The starting design was a 72-residue minibinder that laid its first and third helices against a mostly helical face of a bacterial DUF86 domain-containing protein. All structures and changes in binding described here were predicted, not measured.

Target: MPDSEVIEKKLRRILLYLQELRRLSFMNLEDFQEDIVKKRFVERNIELCIEAMIDVCRHLVSSLNLQEPESYADCFRILARGSVITDARQKTFAELARFRNRLIHIYDDVDDSITFDIYSNRLSDFDDFVNVIRGYIRSCE

Starting design: DREKLLYSLDLLDILQDRLRKKNGSSSSEDDKYLDAIFKILKDLSSGDDKDTRIIARSLYRIAKMIQQAINQ

Here is the predicted structure of the unmutated complex.
Amino acid sequence: MPDSEVIEKKLRRILLYLQELRRLSFMNLEDFQEDIVKKRFVERNIELCIEAMIDVCRHLVSSLNLQEPESYADCFRILARGSVITDARQKTFAELARFRNRLIHIYDDVDDSITFDIYSNRLSDFDDFVNVIRGYIRSCE
Amino acid sequence: DREKLLYSLDLLDILQDRLRKKNGSSSSEDDKYLDAIFKILKDLSSGDDKDTRIIARSLYRIAKMIQQAINQ
């Protein structure tokens, strides 16, 4: 049985980071690229959101005695095989995990347009993760 | 103000890295970094620039969360 209190703590961290991201705005990609403080703030909070998602995913895989993932991104595939999330959702979440790996390993290779797209158009993916996991946990209680 | 925010981000990155690697030893350096961060961000939270205040208050909340994690 997954520890719902531990998972909920981690989900609340995601929501905190999302709240902080939503306090800022940019006119366009050029505006994003010109403000190094805001850019670093956005990058850091997106990275932390994804890290918390991976942490929740790894906790669930372990608690449910599912197959050991080959990578952080693979963790979401395993979770989908365990019927916690859909295959469509695991592809979305795994893509974010692969993006995070690029953020922390190779700074010069990260395309600002991808980071800006996540900020501008994909923050709801983090909300979706929180809602899906909360739904799963409720079904187990 | 910009330089202080960038410095605070650097210190938070250091603290986050130490938390990720944590296998049991606490460090008085963690407290020292946190004290510096809180002082800087508290000052910036009452400044003239709206974006600076927003970011400083956000980083302050994140630093508090890290502090709680270290103290467990």

Binder helix 1 ran from target V37 past R40 and R44 to the acidic E47 and E51. Helix 3 lay across target K38, F41, R23, E20 and Y17. Below, residues belong to the binder unless marked as the target's, and each step started from the best design so far, the incumbent.

## Step 1

S58->Y, R61->E and M65->I altered helix 3. S58 had hydrogen-bonded to target E20, R61 had paired with the same acid, and M65 had rested on target R13 and Y17. The variant was predicted to bind far worse and had no reliable pose. E61 probably repelled target E20, and tyrosine may have crowded it.

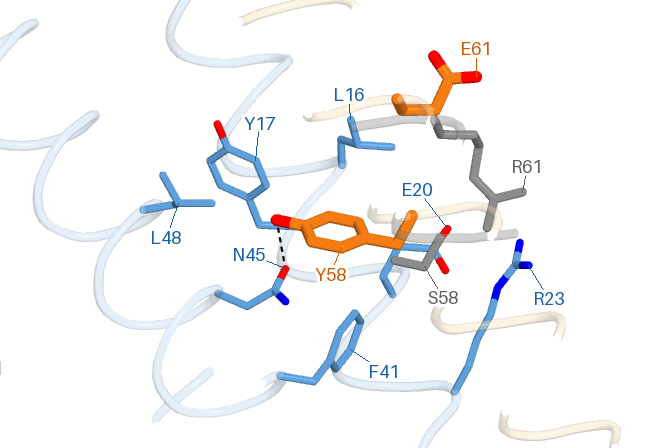
S58->Y and R61->E near target E20, R23 and F41, with old side chains gray, new ones orange and target residues blue. Only one of the repeated predictions is pictured each time, with dashes for its possible hydrogen bonds; only those that persist from model to model count as bonds in the text.

## Step 2

L9->F, I54->V and M65->E replaced side chains touching target R40, R23 and the R13/Y17 pair, respectively. Predicted binding improved, and this variant became the incumbent. F9 spread across target R40, F41 and R44, V54 stayed on R23, and E65 hydrogen-bonded to Y17. The broader aromatic contact and the new bond may both have helped.

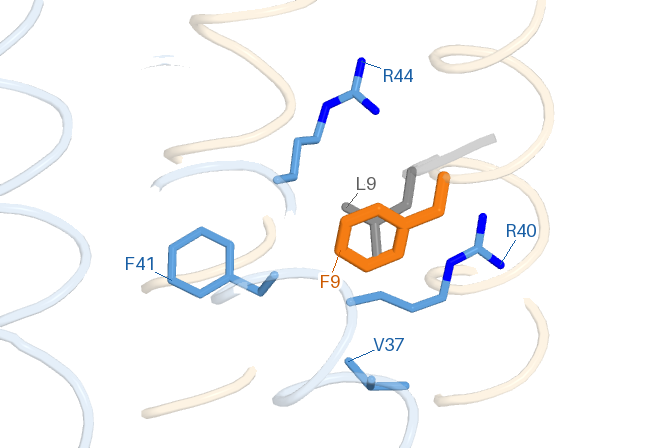
L9->F beside target V37, R40, F41 and R44.

## Step 3

L12->W, R20->Q and I66->K came next. L12 had leaned on target R44, R20 had formed salt bridges with target E47 and E51, and I66 had no steady partner. Computed affinity turned out far lower. The pose shifted, and although W12 reached target L48 and K66 paired with target E51, the R20 bridges and the one from D13 to target R44 disappeared, probably outweighing those gains.

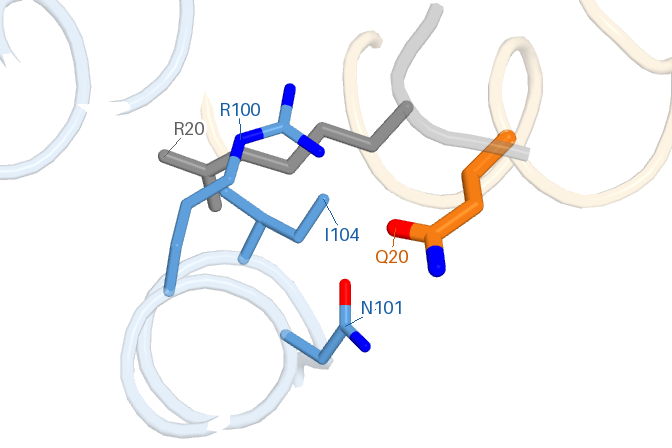
R20->Q near target R100, N101 and I104, with the old binder laid onto the new pose.

## Step 4

L6->D and L12->D replaced leucines lying on target I36/V37 and R44, while R20->K changed the partner of target E47 and E51. The prediction was greatly reduced binding, with no dependable pose. Lysine kept the charge, but the aspartates likely suited these nonpolar contacts poorly.

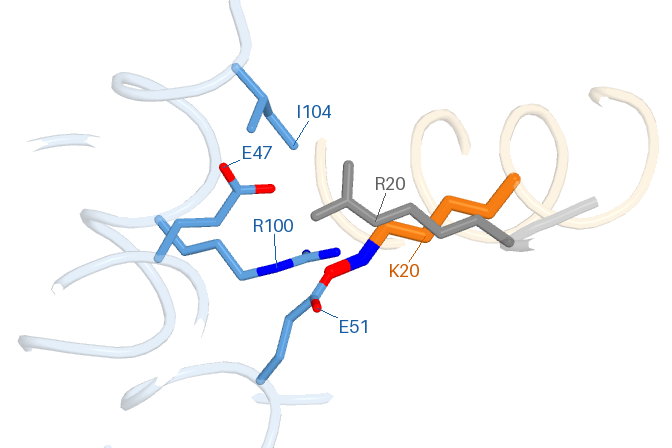
R20->K near target E47, E51 and R100.

## Step 5

L5->M and L12->F changed contacts with target V37 and R44, and I66->F enlarged an unengaged residue. The predicted strength of binding shrank. M5 and F12 kept their partners and F66 reached target L48, but K50 lost its hydrogen bond to the backbone of target R23. The contacts did not clearly explain the decline.

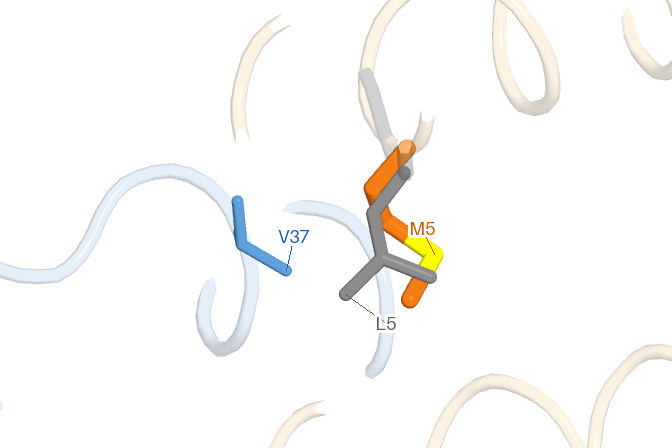
L5->M beside target V37.

## Step 6

L6->F and F9->W enlarged residues on target I36/V37 and R40/F41/R44, and R20->I replaced the arginine bridging target E47 and E51. The variant was predicted to bind far worse. W9 retained its partners, but I20 found none, and D13 lost its bridge to target R40. Extra bulk apparently could not replace charge pairing.

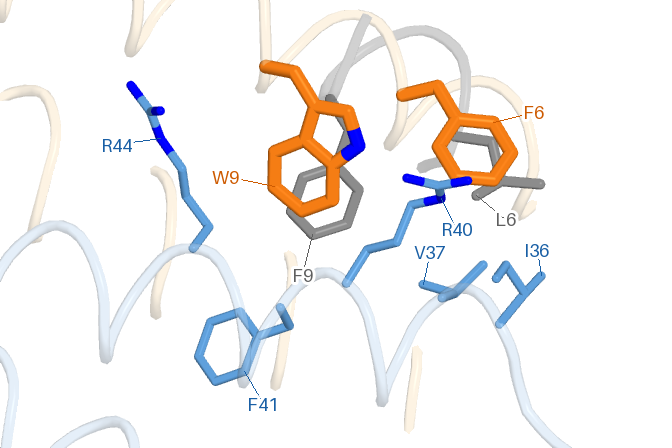
F9->W and L6->F beside target V37, R40, F41 and R44.

## Step 7

L5->V, D51->W and E65->L were combined. L5 had touched target V37, D51 had bonded to target S25 and K38, and E65 to target Y17. Modelled binding deteriorated sharply, and no pose was trustworthy. Losing the polar anchors at both ends of the helix 3 contact was a plausible cause.

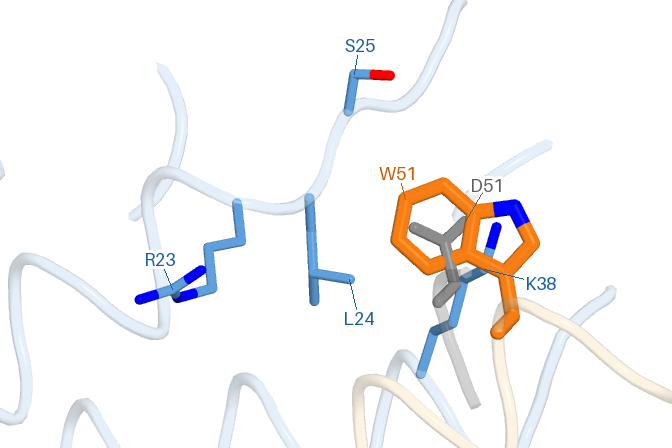
D51->W near target L24, S25 and K38.

## Step 8

R2->M altered a contact with target V37, while D10->Q and R61->M neutralized the partners of target R40 and E20. Predicted affinity came out lower. M2 still touched target V37 and M61 target L16, but both salt bridges vanished, along with the bond from S58 to target E20. The charges probably mattered.

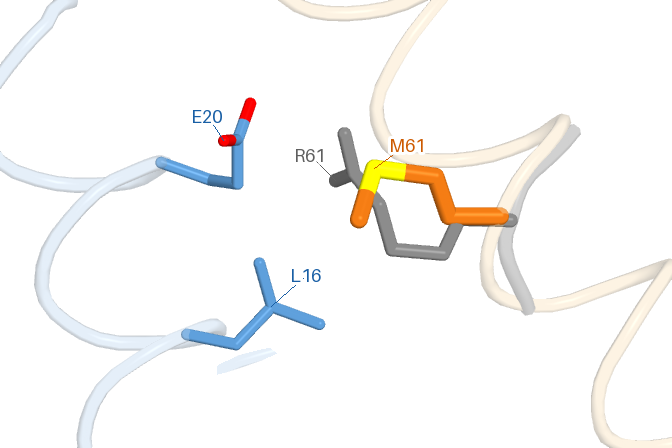
R61->M beside target L16 and E20.

## Step 9

Q16->L, K50->R and I62->V changed hydrogen-bond partners of target R44 and the R23 backbone, and a contact with target L48. The prediction was essentially no effect on binding, so the incumbent stayed. L16 lay against target R44, R50 kept the backbone bond, and V62 still met target L48. Similar partners plausibly gave a similar result.

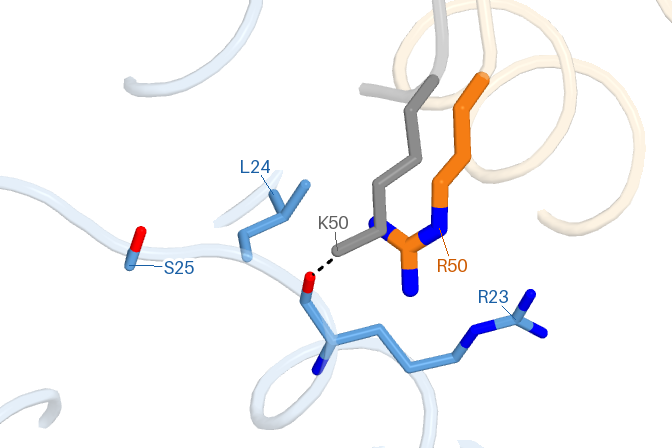
K50->R near target R23, L24 and S25.

## Step 10

Q16->D, D31->Y and I62->Q followed. Q16 had bonded to target R44, D31 sat away from the interface on helix 2, and I62 had touched target L48. The computed strength of binding grew greatly, making this variant the incumbent. D16 formed a salt bridge with target R44, and Q62 hydrogen-bonded to target E20, R44 and N45 while still touching L48. Y31 made no steady contact. An amide, able to donate and accept hydrogen bonds, seemed well suited to this mixed polar patch, though no swap was isolated.

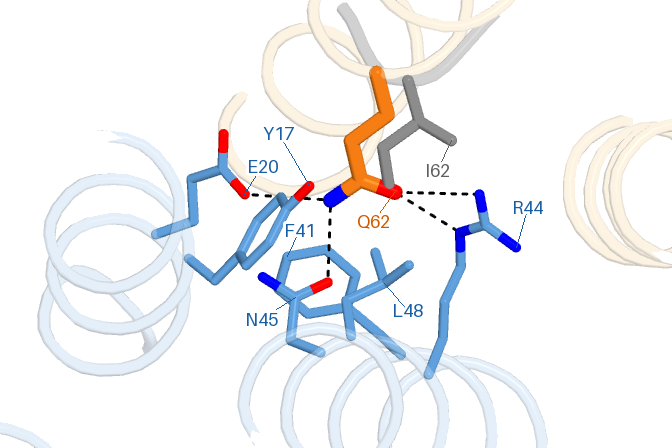
I62->Q among target E20, R44, N45 and L48.

## Step 11

L12->Q changed a contact with target R44, D51->E lengthened the partner of target S25 and K38, and Q62->L replaced the amide bonded to target E20, R44 and N45. The variant was predicted to bind far worse and lacked a credible pose. Leucine could not sustain those hydrogen bonds, and glutamate may have overreached.

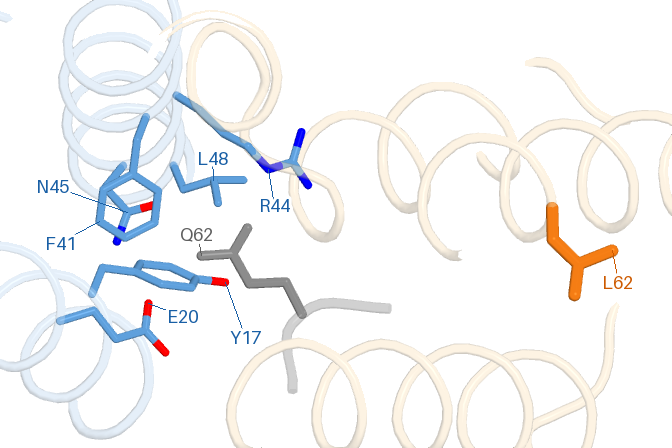
Q62->L near target E20, R44 and N45, with the variant laid onto the earlier pose.

## Step 12

L6->P, D10->G and R20->L replaced the partners of target I36/V37, R40 and E47/E51. Predicted binding deteriorated greatly. P6 touched only target V37, while G10 and L20 had no lasting contacts. Besides the lost salt bridges, proline and glycine probably destabilized helix 1.

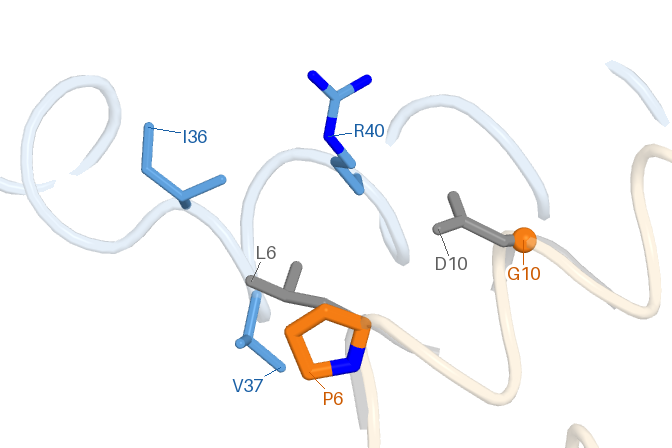
L6->P and D10->G beside target I36, V37 and R40.

## Step 13

L6->F and F9->P changed the residues covering target I36, V37, R40, F41 and R44, and I66->A trimmed one that grazed target R44. Modelled affinity turned out far lower, with no reliable pose. Proline removed the central aromatic ring and likely disrupted the helix.

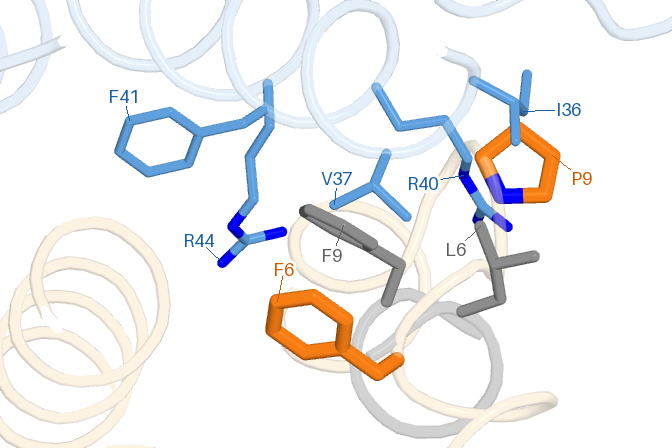
F9->P and L6->F near target V37, R40 and F41, with the variant laid onto the earlier pose.

## Step 14

R2->S, D13->M and K50->M replaced a contact with target V37, the acid bridging target R40 and R44, and the donor to the target R23 backbone. The prediction was reduced binding. M13 merely rested on target R44, and S2 and M50 hardly reached the target. The missing polar bonds were the likely cost.

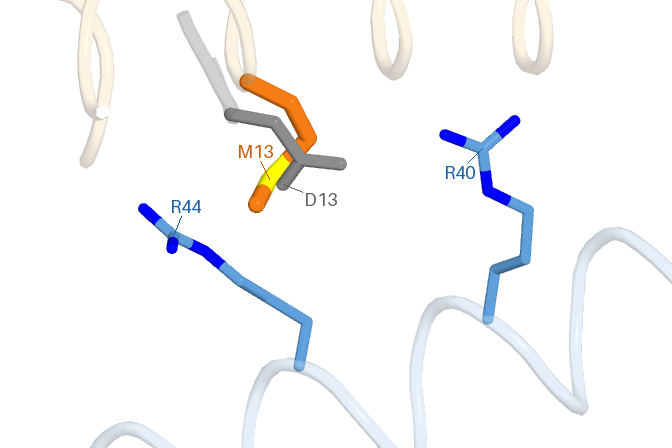
D13->M beside target R40 and R44.

## Step 15

D16->Y, R20->Y and Q62->V changed the partners of target R44, E47/E51 and E20/R44/N45. The predicted strength of binding shrank greatly. Y16 touched target L48 and bonded to target E51, but Y20 and V62 held no steady contact. Much of the polar network had gone, which probably explained the drop.

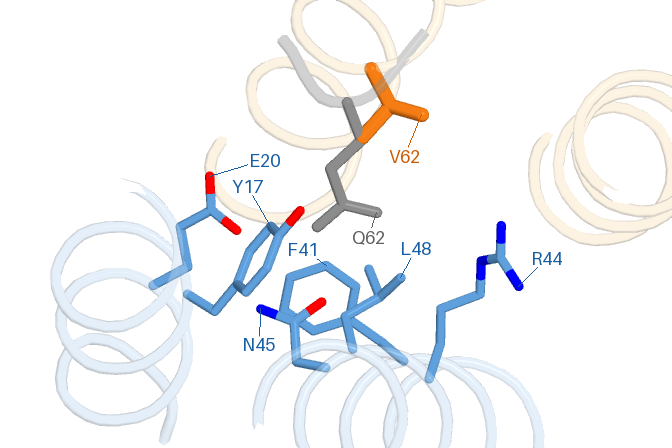
Q62->V near target E20, R44, N45 and L48.

## Step 16

R2->Q, L12->E and R61->E altered contacts with target V37, R44 and L16/E20. The variant was predicted to bind far worse, and its pose was uncertain. As in step 1, E61 would have faced the like charge of target E20. An acid at position 12 again brought no evident benefit, despite the neighboring target arginine.

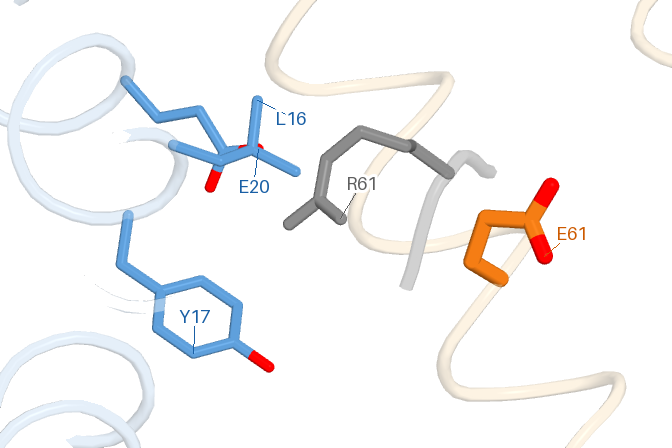
R61->E near target L16, Y17 and E20.

## Step 17

L12->F, D51->Q and E65->K were combined. L12 had touched target R44, D51 had bonded to target S25 and K38, and E65 now paired with target R13 as well as Y17. Computed binding deteriorated. F12 stayed on target R44, Q51 only lay against target K38, and K65 faced the like charge of target R13. Both acids had probably been useful anchors.

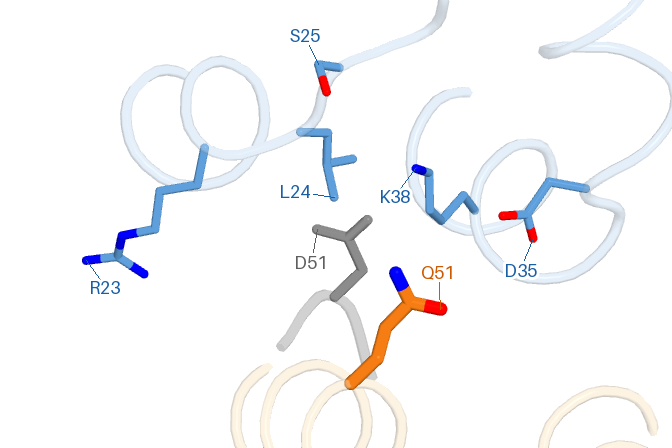
D51->Q near target L24, S25 and K38.

## What the predictions favored

The best design came from step 10 and carried L9->F, Q16->D, D31->Y, I54->V, I62->Q and M65->E. It was predicted to bind far better than the start, with a confidently modelled interface.

Final design: DREKLLYSFDLLDILDDRLRKKNGSSSSEDYKYLDAIFKILKDLSSGDDKDTRVIARSLYRQAKEIQQAINQ

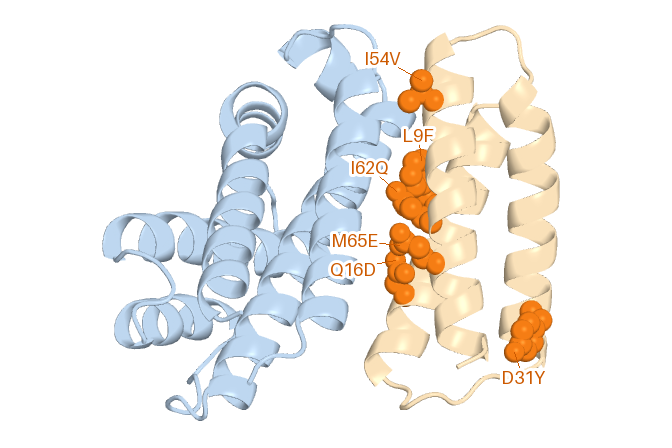
The final complex, with the target pale blue, the binder pale orange and side chains that differ from the start as orange spheres.

Because swaps always came in groups, preferences at single positions remained inferences. On helix 1, the predictions favored leucines at 5, 6 and 12 and phenylalanine at 9, covering target I36, V37, F41 and the stems of R40 and R44. Acids at 10, 13 and 16 matched those target arginines, and R20 matched target E47 and E51. On helix 3, they favored a basic donor at 50 for the target R23 backbone, aspartate at 51 for target S25 and K38, arginine at 61 for target E20, glutamine at 62 for target E20, R44 and N45, and glutamate at 65 for target R13 and Y17.

Every variant that changed L6, L12, R20, D51 or R61 was predicted to bind worse. The predictions also argued against proline or glycine within helix 1, like charges facing target E20 or R13, and trading paired charges or hydrogen bonds for nonpolar bulk.